Engineer: The target is a bacterial thioesterase.

Target sequence: MRIEIPEYKKWVHEMRFKVRWGDMDAMGHVNNAMYFRYLETARIDWMVEAGMAPTPGGQGPVIVNAFCNFHQQLAYPDEVLLKMYVSDPGRTTFETWGTMERISEPGVICAAGGGTVIWVDFPRQKAIELPGWVREMVGAGTSPG

Starting minibinder: GNVYAVFDTLEDLLEEVRKGLSKDSAEELVKELRDIFKQFKRSKAYQNHVIFIFFIDNKEVTITFERDPKTGKIKPILEIFPIPNPYSFLRRQ

A model of the two together, with the target as the first chain:
């Protein structure tokens, strides 16, 4: 898997949020697990907006891996812009990516991560081909940035 | 039932992965981790640390690579948690 945000990707979503006091651990910084929750929230929000929300007994997206690189710590109080991207549609998979920056310091990346999405038939617990409308939405030839 | 361990080398971590997973799943993940570690060693953008989470064999496998800023030495860290449903990650959280 690639561990750097790719040059060719499609910007599909963004999420602006305030760091909550409860997001911090005893060391006074956002717990590393919370970065994965921020990434998940943005991914789910996009998927719901795009009509991809999984349904019980049907088919839908599942994440099979995730990663996050930590460049600068976040703490309460602060406000964050998370930008979300997709790339690399395969037969059953596509890649998701996210960057986090403080509203007060645009362009300074605090953390960056991603995860691989696989399309699943839930009753059969089996990977299946991306629906054509999903493949079109995540695109093959996307512009930089 | 959790596994948590810090290792001196990637190869020591990989041996623990082989013990914790089925043969086919372990070989798949070991191949992936070698590729990822090679990328991390060469990448200046990941100088502090990176966390990877894999959902495989009804387990959550977390690998952390931390680089010592003074020596450049990488300490791999492994955690393994059993999970009841591998396709529930999107619904968790």
């Amino acid at each position: 898997m690639r561990i750097e945000i790719p040059e060719y990707k499609k910007w599909v979503h963004e999420m602006r949020f305030k760091v909550r006091w409860g997001d911090m651990d005893a060391m006074g910084h956002v717990n590393n697990a919370m970065y994965f929750r921020y990434l998940e929230t943005a991914r789910i929000d996009w998927m719901v907006e795009a009509g991809m929300a999984p349904t019980p007994g049907g088919q839908g997206p599942v994440i099979v891996n995730a990663f996050c690189n930590f460049h600068q710590q976040l703490a309460y109080p602060d406000e964050v812009l998370l930008k979300m991207y997709v790339s690399d549609p395969g037969r059953t998979t596509f890649e998701t990516w996210g960057t986090m920056e403080r509203i007060s310091e645009p362009g300074v990346i605090c953390a960056a991560g991603g995860g691989t999405v696989i399309w699943v038939d839930f009753p059969r617990q089996k990977a299946i081909e991306l629906p054509g409308w999903v493949r079109e939405m995540v695109g093959a030839g996307t512009s930089p940035g | 039932g959790n596994v948590y361990a810090v290792f001196d080398t990637l190869e020591d971590l990989l041996e623990e992965v082989r013990k914790g997973l089925s043969k086919d799943s372990a070989e798949e993940l070991v191949k992936e981790l070698r590729d990822i570690f090679k990328q991390f060693k060469r990448s200046k953008a990941y100088q502090n640390h990176v966390i990877f989470i894999f959902f495989i064999d009804n387990k959550e496998v977390t690998i952390t690579f931390e680089r010592d800023p003074k020596t450049g030495k990488i300490k791999p860290i492994l955690e393994i948690f059993p999970i009841p449903n591998p396709y529930s990650f999107l619904r968790r959280q």

Analyst: All structures and binding effects here come from computation, not measurement.

Engineer: What if binder Glu32 goes to Gln and Tyr87 to Phe? Glu32 hydrogen-bonds to the target's Met1 backbone, and Tyr87 rests against target Val120 and Gln125.

Analyst: The variant ranks about level, so the starting design stays. Gln32 only grazes target Met1, while Phe87 keeps both partners and adds target Val62. Gains and losses may cancel.

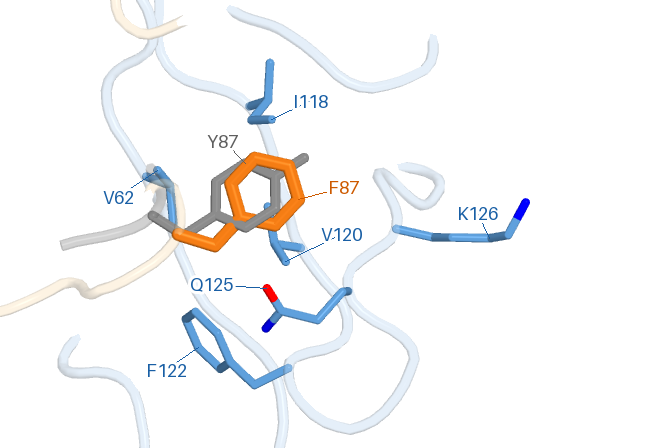
Binder Tyr87 (gray) to Phe (orange), with target residues including Val62, Val120 and Gln125 in blue. These views use one predicted model apiece and draw its polar contacts as dashes; the text goes by what most predictions agree on, which may be fewer bonds.

Engineer: And binder Ala45 to Leu with Phe54 to Leu? Ala45's backbone bonds to target His71, and Phe54 contacts target Met1 and Asn65.

Analyst: That underperforms in silico. Leu45 touches His71 without the hydrogen bond, Leu54 keeps only Asn65, and binder Tyr46 loses target Ile3. A looser hold on the target's N-terminus may be responsible.

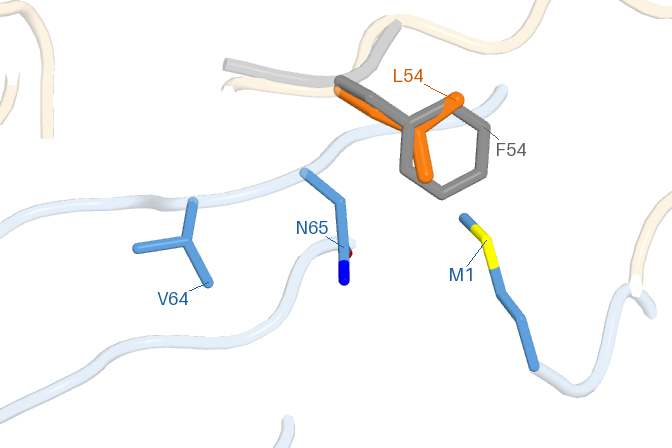
Binder Phe54 to Leu, beside target Met1, Val64 and Asn65.

Engineer: What about binder Asn48 to Glu and Ile51 to Thr? Asn48 bonds to the target's His71 backbone, and Ile51 sits against target Asn32, Phe36 and Phe70.

Analyst: Predicted affinity decreases. Glu48 pairs backbones with target Phe70, but Thr51's side chain retains only Phe36. A small polar residue probably suits this aromatic patch poorly, though neither edit is isolated.

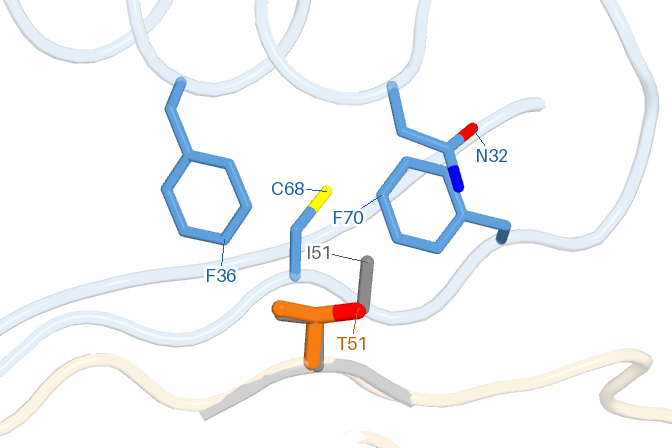
Binder Ile51 to Thr, with target Asn32, Phe36 and Phe70.

Engineer: Suppose binder Ile51 goes to Val at that patch, with Ala45 to Ser beside target His71?

Analyst: The ranking hardly moves, and neither edit is kept. Ser45 loses the His71 bond, but Val51 reaches both target phenylalanines, which may be enough nonpolar contact.

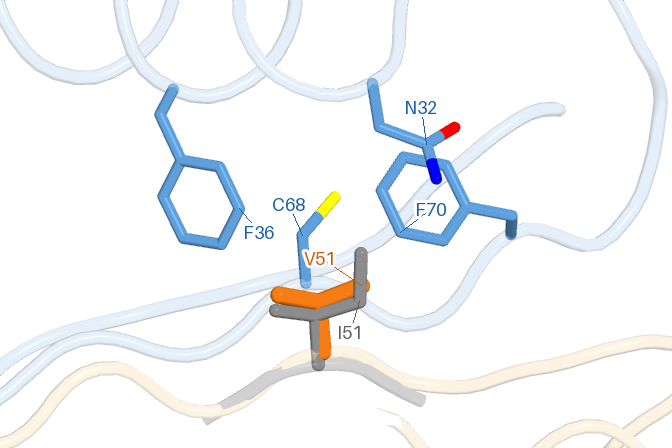
Binder Ile51 to Val, with target Asn32, Phe36 and Phe70.

Engineer: Binder Gln47, in a loop, has no stable target contact. What does Gln47 to Tyr do?

Analyst: It outperforms the start in silico and becomes the best design so far. Tyr47 hydrogen-bonds to target Asn69 and lies against both Asn69 and His71. A ring with a polar tip likely suits these polar neighbours.

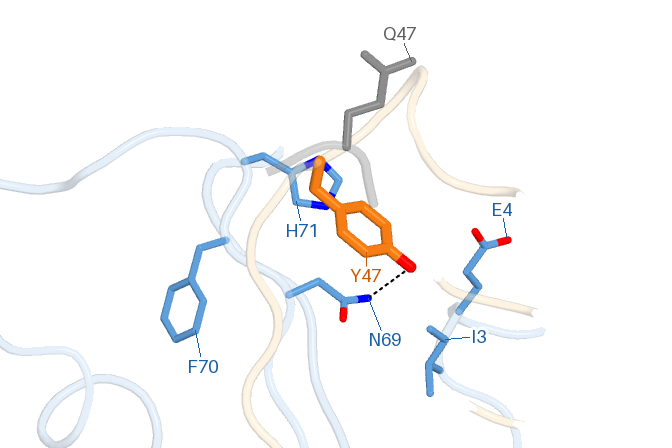
Binder Gln47 to Tyr, near target Asn69, Phe70 and His71.

Engineer: On that design, how about binder Ile36 to Ala and His49 to Leu? Ile36 contacts target Met1 and Ile3, and His49 meets target Phe70 through backbone and side chain.

Analyst: The modelled interface improves, and both edits carry forward. Leu49 keeps both Phe70 contacts, and Ala36 only brushes its partners. Binder Asp35 now bonds to the target's Met1 backbone, and binder Gln39 reaches target Arg2. Leucine may suit the aromatic ring better, or alanine may let the helix settle.

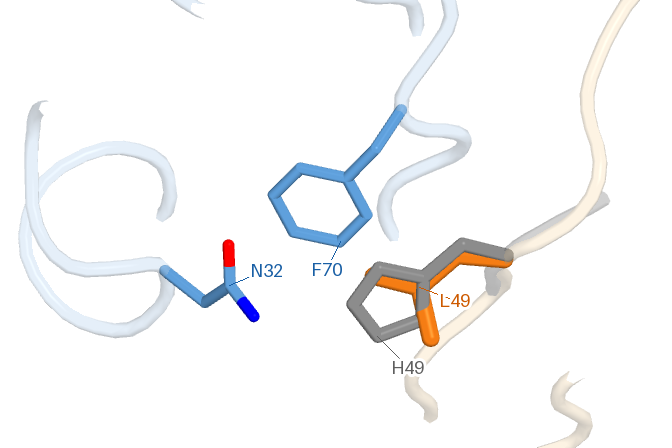
Binder His49 to Leu, beside target Asn32 and Phe70.

Engineer: What about binder Tyr87 to Phe with Ser88 to Tyr? Tyr87 now touches target Val120, Gln125 and Lys126, and Ser88 skims target Phe122.

Analyst: Predicted affinity is essentially unchanged, so both are dropped. Phe87 trades target Lys126 for Val62, and Tyr88 finds no lasting partner, so its ring apparently adds little.

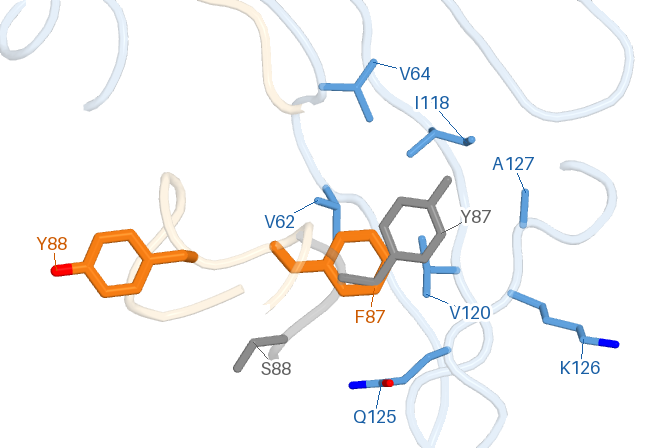
Binder Tyr87 to Phe and Ser88 to Tyr, with target Val62, Val120, Gln125 and Lys126.

Engineer: And binder Arg92 to Glu with Gln93 to His? Arg92 grazes target Glu40 and Ile63, and Gln93's backbone bonds to target Arg43.

Analyst: This ranks alongside the best design so far, which stays. Neither new residue holds a target contact, suggesting the tail's tip contributes little.

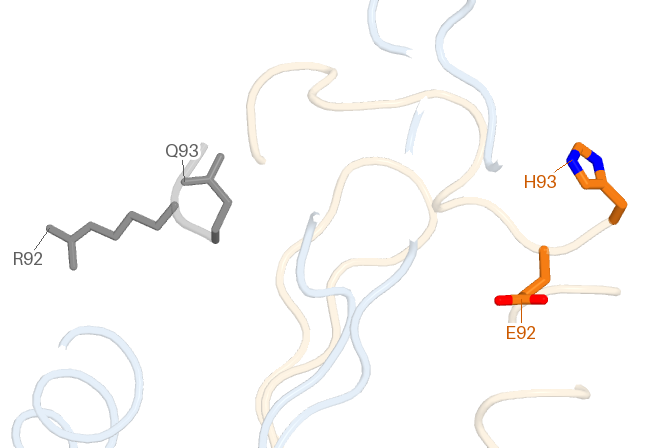
Binder Arg92 to Glu and Gln93 to His, with the old binder overlaid on the new pose and no target residue near enough to draw.

Engineer: How do binder Leu49 to Trp and Tyr87 to Phe fare? Leu49 lies on target Phe70, and Tyr87 on target Val120, Gln125 and Lys126.

Analyst: The modelled interface deteriorates sharply. Trp49 keeps Phe70 and adds target Asn32, Phe87 loses Lys126, and binder Tyr47 loses its bond to target Asn69. Since other variants tolerate Phe87, the likelier cause is tryptophan's bulk disturbing the neighbouring loop.

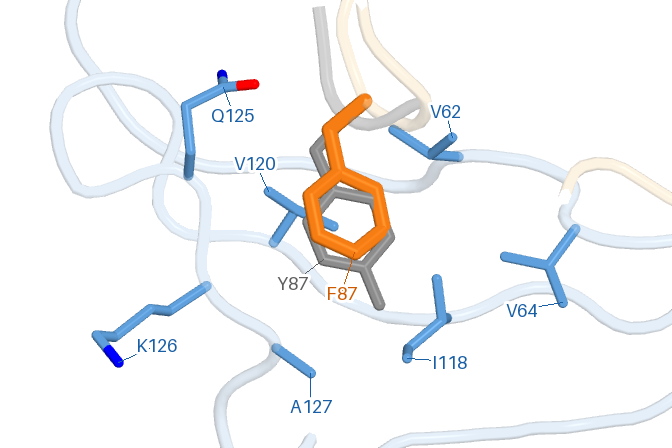
Binder Tyr87 to Phe, near target Val120, Gln125 and Lys126.

Engineer: Binder Phe55 covers target Ile63 and Val64 and pairs backbones with Val64. What about Phe55 to Ile?

Analyst: It performs about the same in silico and isn't adopted. Ile55 loses Ile63 but keeps both Val64 contacts, so the ring seems dispensable.

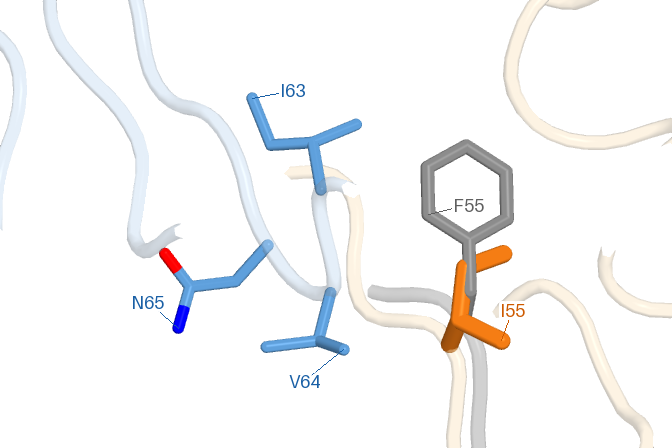
Binder Phe55 to Ile, beside target Ile63, Val64 and Asn65.

Engineer: And binder Ala36 to Gly with Arg91 to Glu? Ala36 lightly touches target Met1 and Ile3, while Arg91 has no regular partner.

Analyst: The ranking holds steady, and neither is retained. Gly36 touches just as lightly, Glu91 stays free, and binder Gln93 loses its bond to target Arg43. Neither replaced side chain appears to carry the interface.

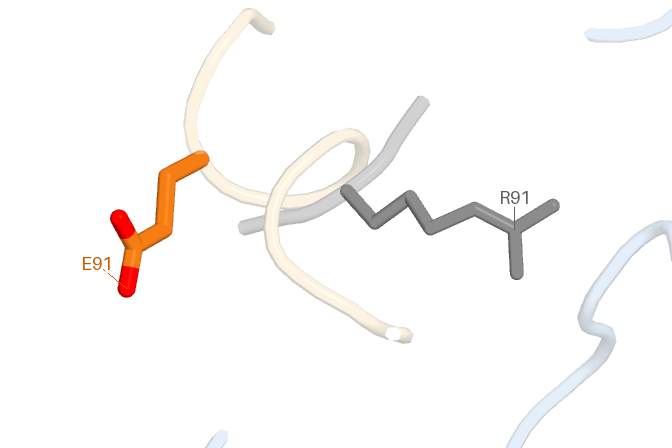
Binder Arg91 to Glu, with the old binder overlaid on the new pose and no target residue near enough to draw.

Engineer: What of binder Phe55 to Val and Phe89 to His? Phe55 contacts target Ile63 and Val64, and Phe89 contacts target Pro54, Thr55, Pro56 and Phe122.

Analyst: Predicted affinity stays similar, and the edits are set aside. Val55 keeps only the backbone bond to Val64, and His89 disengages. Backbone pairing may be what matters at position 55, but the contacts don't explain why losing Phe89 costs so little.

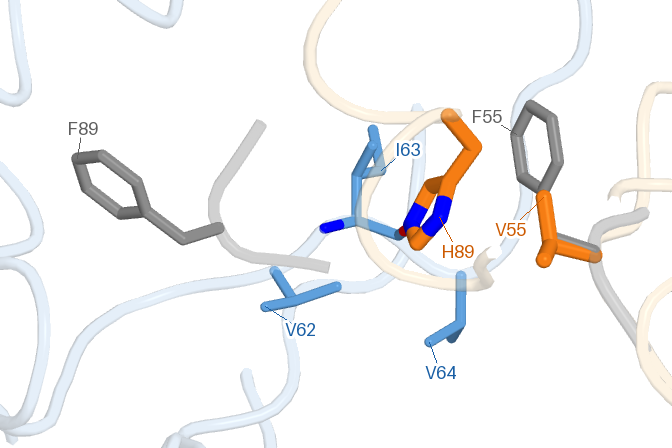
Binder Phe55 to Val and Phe89 to His, with the old binder overlaid on the new pose, near target Val62, Ile63 and Val64.

Engineer: Binder Asp35 bonds to the target's Met1 backbone. What happens with Asp35 to Ser?

Analyst: The two designs rank about equally, so Asp35 remains. Ser35 merely brushes Met1, suggesting that this bond is worth little.

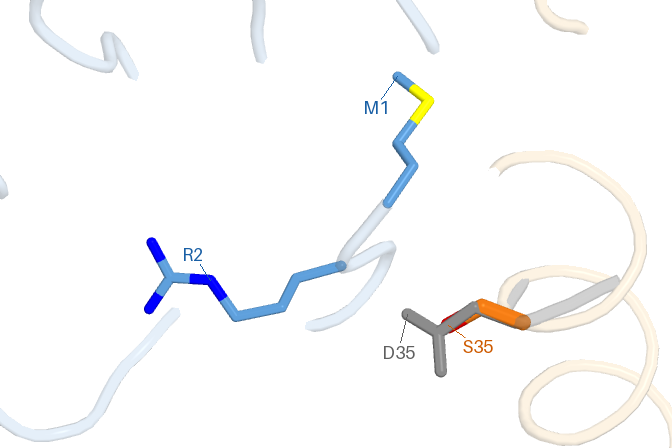
Binder Asp35 to Ser, beside target Met1 and Arg2.

Engineer: How about binder Ile51 to Asn with Arg92 to Asp? Ile51 sits against target Asn32, Phe36 and Phe70, and Arg92 skims target Glu40 and Ile63.

Analyst: That ranks far lower. Asn51 still touches both phenylalanines, Asp92 is free, and the bonds from binder Tyr47 to target Asn69 and binder Gln93 to target Arg43 disappear. Another variant tolerates an acid at position 92, so the suspect is Asn51: burying an amide against aromatic rings sacrifices its hydrogen bonds with water.

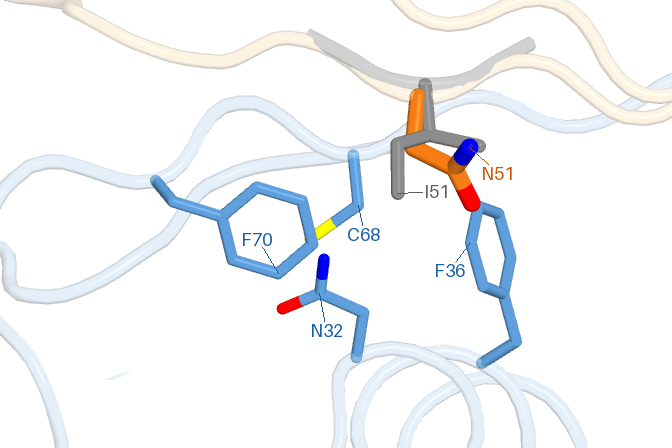
Binder Ile51 to Asn, with target Asn32, Phe36 and Phe70.

Engineer: Binder Phe40, in a helix, makes only glancing contact with target Ile3. What does Phe40 to Leu do?

Analyst: It underperforms the best design so far in silico. Leu40 grazes Ile3 too, while binder Gln39 loses target Arg2 and binder Ser43 gains a bond to target Glu4. These contacts give no clear explanation; perhaps the ring supports the binder's own fold.

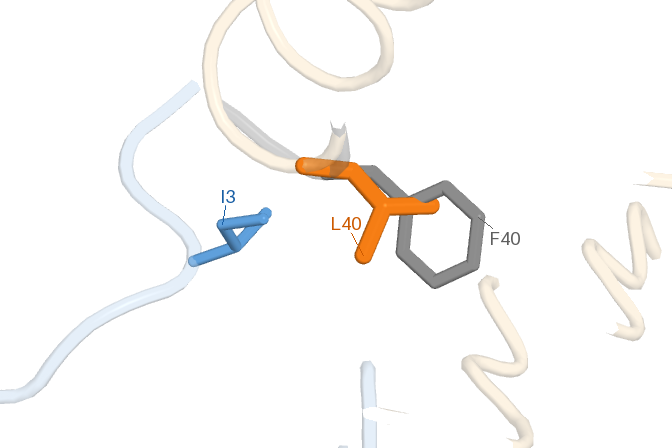
Binder Phe40 to Leu, beside target Ile3.

Engineer: And binder Val50 to Thr with Phe52 to Met? Val50 brushes target Phe67, Cys68 and Asn69, and Phe52 nestles against target Met1, Ile3 and Phe67.

Analyst: Predicted affinity increases, and both edits are kept. Thr50 hydrogen-bonds to Asn69, and Met52 retains the same partners. Target Glu4 gains a salt bridge with binder Arg42 and contact with binder Gln39, though binder Asp35 loses its Met1 bond. Threonine adds a hydroxyl to a valine-like shape, and flexible methionine may let the target's N-terminus settle. Either could be responsible.

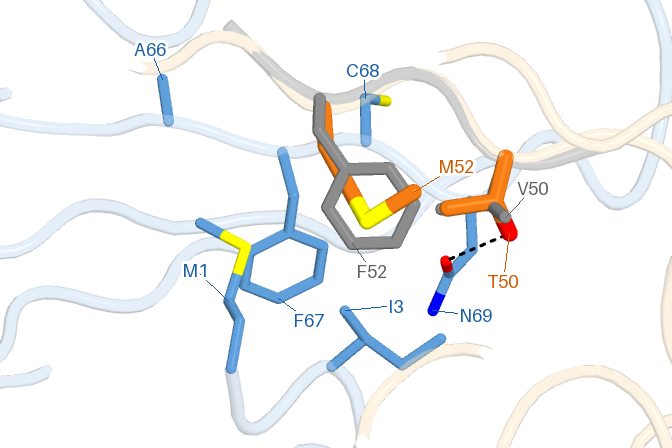
Binder Val50 to Thr and Phe52 to Met, with target Met1, Ile3, Phe67 and Asn69.

Engineer: Which design is best overall?

Analyst: The one combining binder Ile36 to Ala, Gln47 to Tyr, His49 to Leu, Val50 to Thr and Phe52 to Met. It ranks far higher than the start, with a confidently predicted interface.

Final sequence: GNVYAVFDTLEDLLEEVRKGLSKDSAEELVKELRDAFKQFKRSKAYYNLTIMIFFIDNKEVTITFERDPKTGKIKPILEIFPIPNPYSFLRRQ

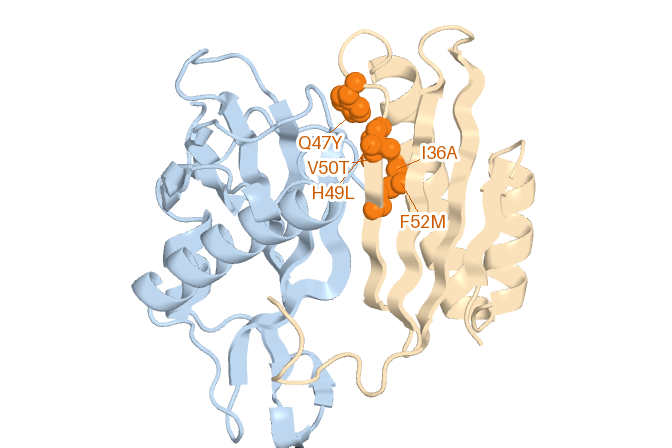
The final complex, with the target pale blue, the binder pale orange and side chains that differ from the start as orange spheres.

Engineer: What does this target want from a binder?

Analyst: The predictions favor a binder strand whose residues 49, 51, 53 and 55 pair backbones with target Phe70, Cys68, Ala66 and Val64. Medium-sized nonpolar side chains at binder 49 and 51 suit the target's Phe36 and Phe70 patch, while the hydroxyl-bearing binder residues Tyr47 and Thr50 engage target Asn69. The target's N-terminus is held by the binder's nonpolar Met52 and Phe54 and polar Glu32, Gln39 and Arg42.

Binder position 55 accepts smaller nonpolar residues, and the tail tolerates varied edits. The predictions disfavor binder Leu40 and, judging from paired edits, polar residues at 51, tryptophan at 49, and Leu45 together with Leu54.